# Reshaping a helical minibinder against a bacterial adhesin-like domain

This site asks a binder to cover a greasy patch of strands and helices while also satisfying a rim of loops rich in serine, asparagine and lysine. Nonpolar side chains must fit the patch without leaving nearby polar groups buried and unpaired. The target is a bacterial surface-adhesin protein E-like domain-containing protein.

Target sequence: MKIKNVRSIICLVLFFLFANQAWAADWIFYTSSNIGKEYYDKTSIKKVDKNIVSVWIKIILNEDAKTNNFLSLRSIGKAPRHPDMLNHQLMLIEIDCVNDKVKSSHMTINDAKGVVVAPEPKSFIGKWNAIPFDSNADKLKNIVCSAGKSLKTIKK

The starting binder has 64 residues and three helices: MSIEDKVKEAVKKAKTTKEIYEAFFKLSAELISKEKDEEKRKEIGLEVVFYAFFLMFLLGKKEE

All complexes here are models, so every binding outcome is a prediction and none is a measurement. Swaps are always made in the binder, and each variant is built on and compared with the current lead, initially the starting design.

## K8P, E43R and Y51W

With K8P in helix 1 and E43R and Y51W in helix 3, predicted binding is essentially unchanged. Proline gives up the lysine's hydrogen bond to the target's N129, and R43 rests on target S123 instead of bonding to the K122 backbone. W51 trades target I125 and N129 for F124 and K127. Gains and losses may cancel, and the swaps are not kept.

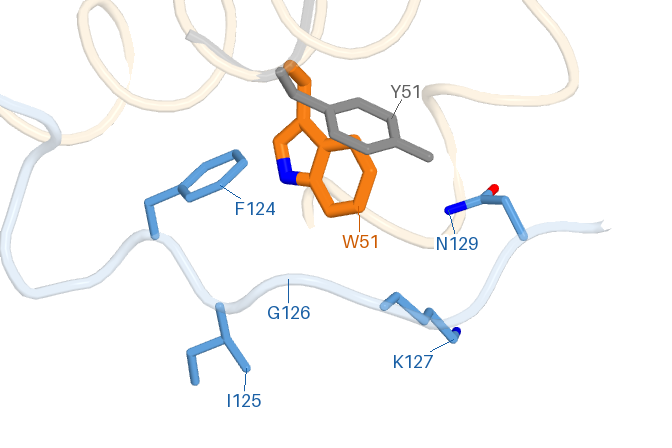
Y51W beside target F124, I125, K127 and N129, with the old side chain gray, the new one orange and target residues blue. The close-ups each come from a single predicted structure, whose polar contacts are dashed; the description keeps to bonds found in a majority of the models.

## T17N

T17N, in helix 2, leaves predicted affinity about where it was. Threonine hydrogen-bonds to the target's N34, whereas asparagine only grazes N34, D64 and N68. That bond appears dispensable, and the lead stays as it is.

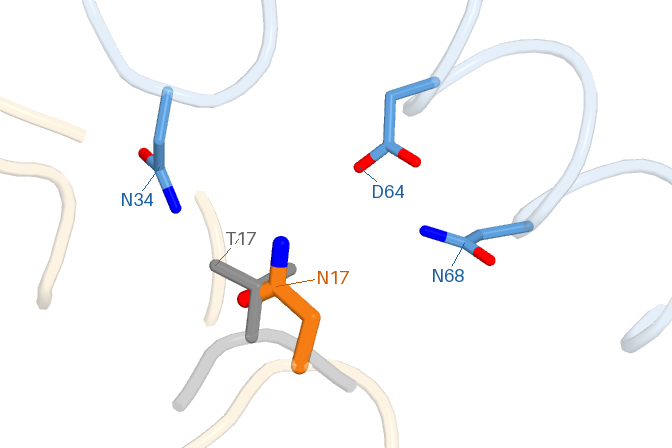
T17N with target N34, D64 and N68.

## E63K

Reversing a charge in the C-terminal tail with E63K makes no real difference to the calculation. Both residues pair backbone to backbone with the target's S32, and lysine also touches S33. A main-chain bond can survive a change of side chain, which may explain the tie. The swap is set aside.

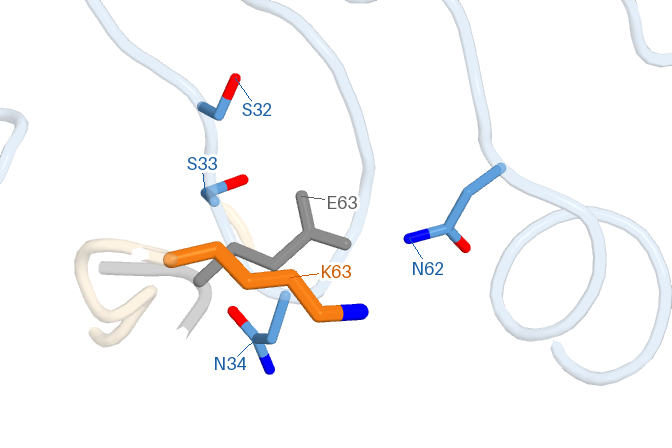
E63K with target S32, S33 and N34.

## Y21H

The helix 2 swap Y21H is predicted to bind about as well as the lead. Histidine still lies against the target's N68 but loses the tyrosine's hydrogen bond to N69. A smaller ring seems adequate here, though it is not adopted.

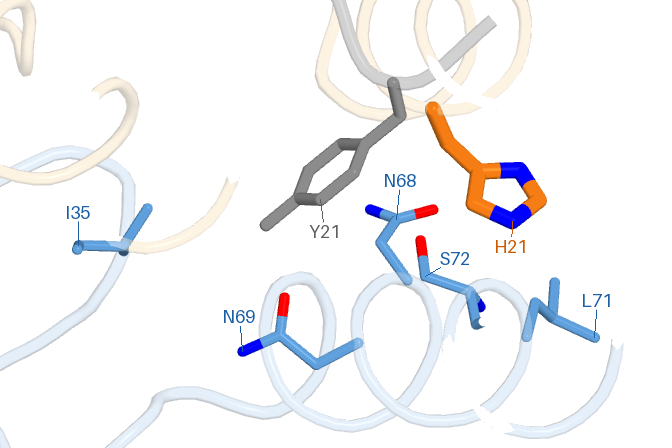
Y21H among target I35, N68, N69 and S72.

## L58Y

Placing L58Y at the end of helix 3 leaves predicted binding much the same. Tyrosine retains the leucine's contacts with target N129 and P132, reaches V102 and bonds to the A130 backbone. Meanwhile the binder's E47 and Y51 lose hydrogen bonds, perhaps offsetting the gain. Leucine stays.

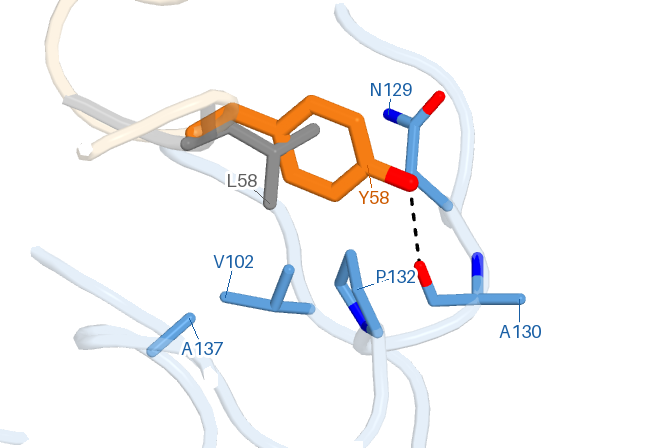
L58Y with target V102, N129, A130 and P132.

## L55Y

With L55Y in helix 3, predicted affinity increases greatly. Leucine has no lasting contact with the target, while tyrosine both lies against the target's N129 and hydrogen-bonds to it. Its long ring and polar tip plausibly suit an amide on the rim. Elsewhere, the binder's E43 gains bonds to target S123, and its Y21 loses the bond to N69. This single swap makes the new lead.

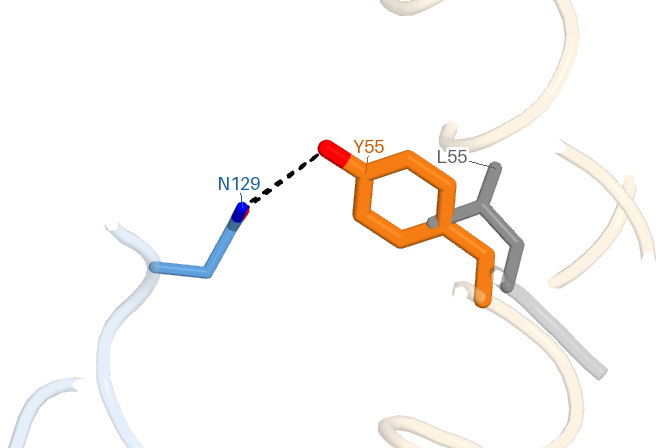
L55Y beside target N129.

## E4Q, V49L and F57W

Combining E4Q in helix 1 with V49L and F57W in helix 3 gives a variant predicted to bind better. Q4 exchanges a salt bridge with the target's K127 for a bond to the I125 backbone, and L49 reaches target S72 as well as L73.

W57 occupies the phenylalanine's pocket among target I57, M91, I93, A137 and L140, adding contact with V102 and a hydrogen bond to E38. An indole offers both a nonpolar face and an NH donor, which suits a greasy pocket with an acidic edge. The credit cannot be divided, and all three swaps carry forward.

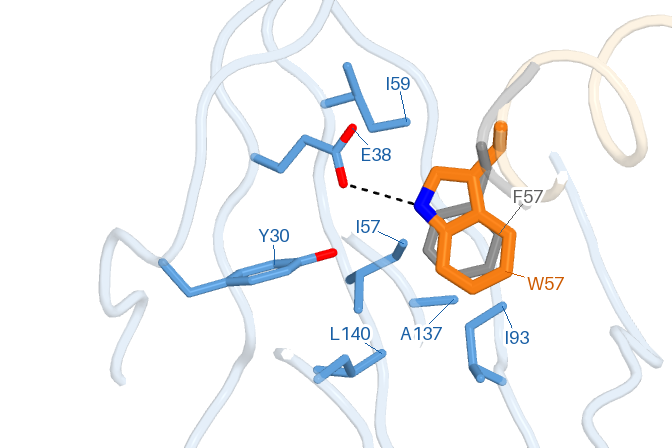
F57W among target Y30, E38, I57, I93 and L140.

## F25W, Y55S and L59I

F25W in helix 2, with Y55S and L59I toward the end of helix 3, is strongly disfavored by the calculation. Phenylalanine spans the target's L71, S72 and S75, but tryptophan holds only S72. S55 no longer reaches target N129, and either residue at 59 merely brushes P132. Given the effect of L55Y alone, losing that tyrosine is the likeliest cause, though W25 may contribute. The lead is retained.

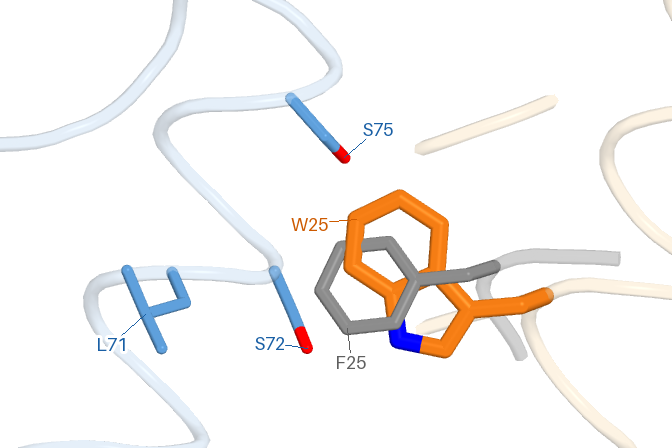
F25W against target L71, S72 and S75.

## K18Q, I32R and E63K

Predicted binding is improved by K18Q and I32R in helix 2 together with E63K in the tail. Q18 skims the target's N68, where lysine made no stable contact. Isoleucine scarcely reaches target I76, whereas arginine lies along it and donates a hydrogen bond to the S75 backbone. K63 trades a backbone bond to target N34 for one to S32 and touches S33.

Since E63K alone was neutral on the starting design, R32 is a plausible source of the gain, but it is not tested separately. This variant becomes the lead.

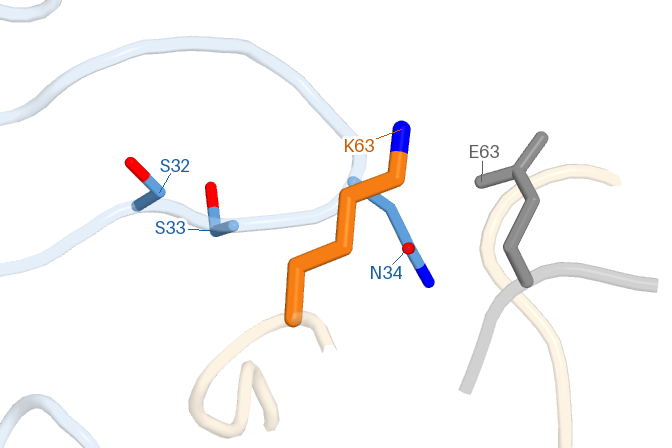
E63K near target S32, S33 and N34, with the old binder laid onto the new pose.

## E39T

The calculation barely distinguishes E39T, early in helix 3, from the lead. Neither side chain holds a contact with the target, so there is little to gain or lose. Glutamate stays.

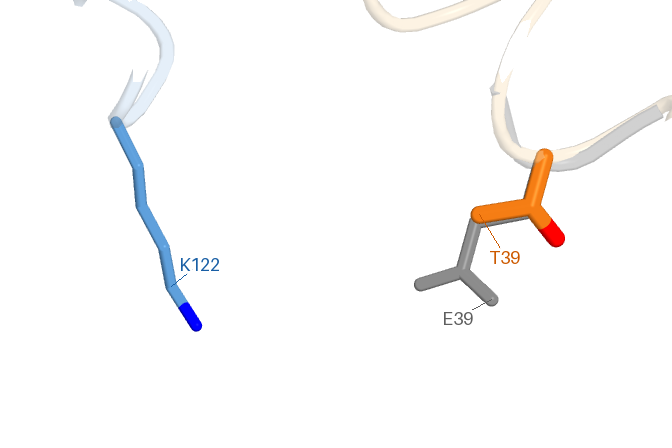
E39T with target K122.

## Q4E

Restoring the helix 1 glutamate with Q4E leaves predicted affinity virtually level. Both residues lie against the target's G126 and K127 and bond to the K127 backbone. Charge seems unimportant here, which suggests that the earlier three-swap gain came from L49, W57 or both. Q4 remains.

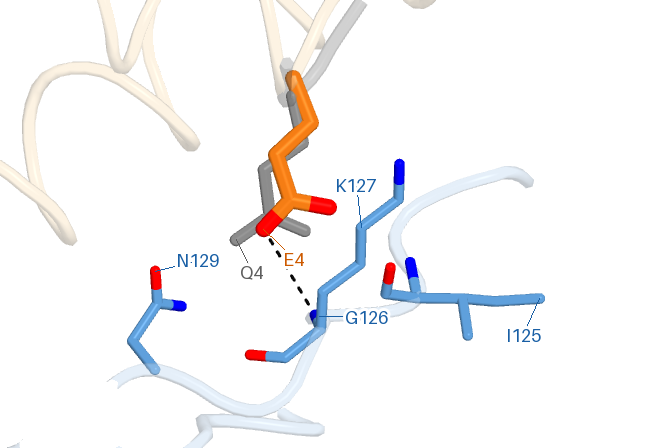
Q4E with target I125, G126, K127 and N129.

## K8E

K8E, also in helix 1, is about equal to the lead by the score. Glutamate preserves the hydrogen bond to the target's N129 and adds a salt bridge with K127. Ion pairs on a rim compete with water, which may be why this one brings no clear benefit. The swap is dropped.

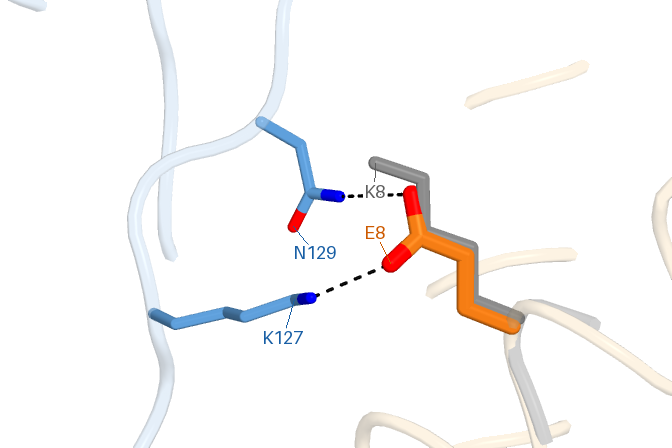
K8E beside target K127 and N129.

## Y21F, E47N and L58S

When Y21F in helix 2 joins E47N and L58S in helix 3, predicted affinity decreases. F21 lacks the hydroxyl that bonded to the target's N69, while N47 preserves the contacts with target P121 and S123. Serine replaces the leucine's packing against target N129 and P132 with only glancing contacts. Because Y21H lost the N69 bond harmlessly, the small, polar S58 is the stronger suspect, although it is not isolated. None is kept.

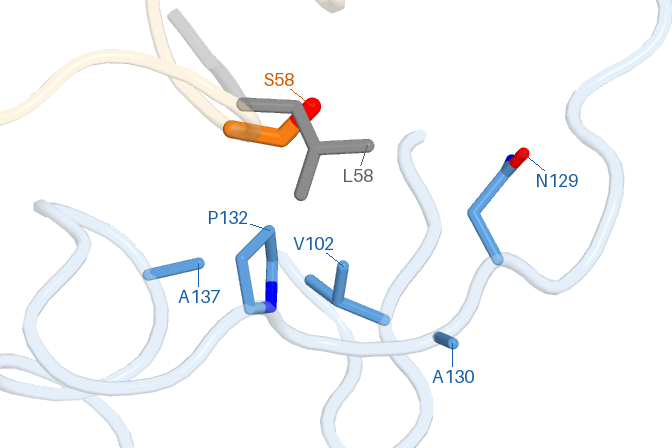
L58S with target V102, N129, P132 and A137.

## L58V

At the same helix 3 position, L58V leaves predicted binding nearly unchanged. Valine gives up the target's N129 and P132 and settles against V102. Tyrosine, leucine and valine are all tolerated, so some nonpolar bulk may matter more than exact shape. The lead keeps leucine.

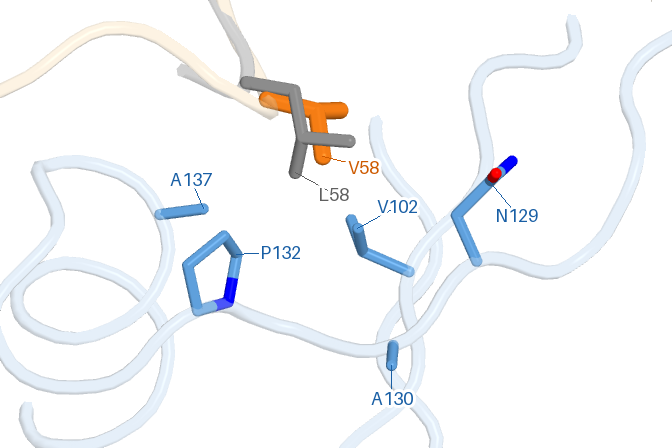
L58V with target V102, N129 and P132.

## E43V, Y55H and W57I

Three helix 3 swaps, E43V, Y55H and W57I, yield a variant predicted to bind far worse. Valine cannot make the glutamate's bonds to the target's K122 and S123 backbone, and histidine fails to hold target N129. The binder's I57 keeps target I59 and M91 but loses I93, V102, A137 and L140, along with the tryptophan's hydrogen bonds to Y30 and E38. Shrinking the two aromatic residues probably does much of the harm, but their shares are unknown. The variant is discarded.

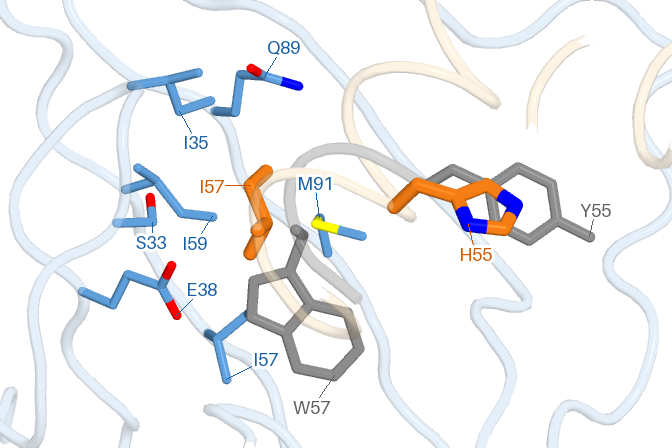
W57I and Y55H, with target I35, E38, I57, I59 and M91.

## Y51L

Y51L, midway along helix 3, is inferior by the score. Leucine still touches the target's F124 but loses both the packing against I125 and the bond to its backbone. The binder's D5, Y21 and F24 also lose contacts. Tryptophan was tolerated here in combination with other swaps, so a large ring may matter more than that particular bond. Y51 stays.

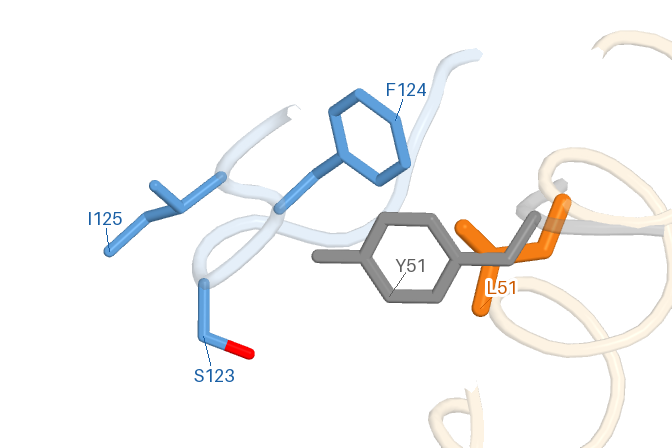
Y51L beside target S123, F124 and I125.

## F24R, K42A and E43R

With F24R in helix 2 and K42A and E43R in helix 3, predicted binding hardly moves. R24 replaces packing on the target's S72 with a hydrogen bond to N69. A42 all but leaves target K78, and R43 forfeits the backbone bonds to K122 and S123. These positions appear forgiving, unless the new bond masks the losses. The lead is unchanged.

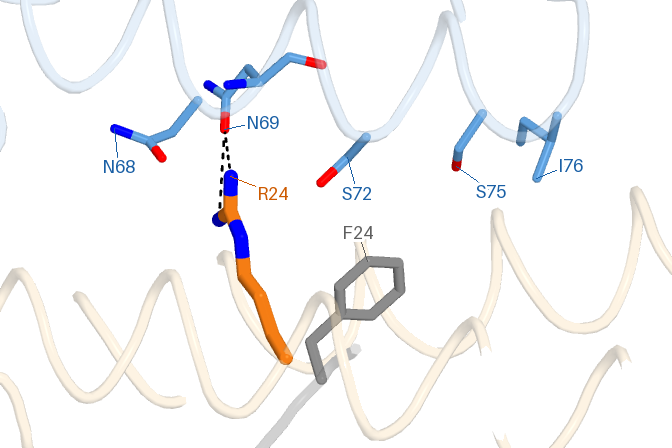
F24R with target N68, N69, S72 and S75.

## The resulting design

The best design overall carries E4Q, K18Q, I32R, V49L, L55Y, F57W and E63K. It is predicted to bind far better than the start, and its interface is modeled with confidence.

Final sequence: MSIQDKVKEAVKKAKTTQEIYEAFFKLSAELRSKEKDEEKRKEIGLEVLFYAFFYMWLLGKKKE

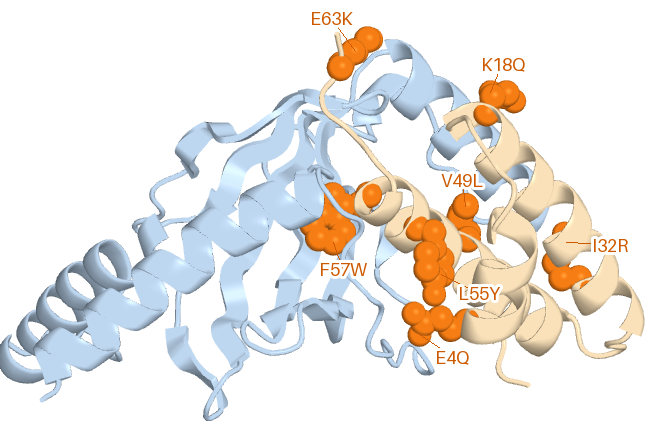
The final complex, with the target pale blue, the binder pale orange and side chains that differ from the start as orange spheres.

## What this target wants

The predictions favor an interface carried by large side chains on binder helix 3. The clearest preference is tyrosine at 55, packing against and bonding to the target's N129. Position 51 appears to need a large aromatic beside target F124. Tryptophan at 57 fills the pocket around target M91, I93 and L140 while reaching Y30 and E38, though its support comes only from combined swaps. The binder's L46, F50, F53 and F54 cover much of the remaining patch but are never varied.

Around this core, the favored design has leucine at 49 against target S72 and L73, phenylalanine at 25 on the same target helix, and arginine at 32 reaching the S75 backbone. Position 58 accepts several side chains with nonpolar bulk.

The calculations argue against leucine at 51 and, less directly, against smaller residues at 55 or 57, serine at 58 and possibly tryptophan at 25. Changing charge alone at 4, 8, 39 or 63 offers little predicted benefit. An added hydrogen bond or salt bridge is no guarantee either: the favored variants each include a larger side chain that packs and hydrogen-bonds at once.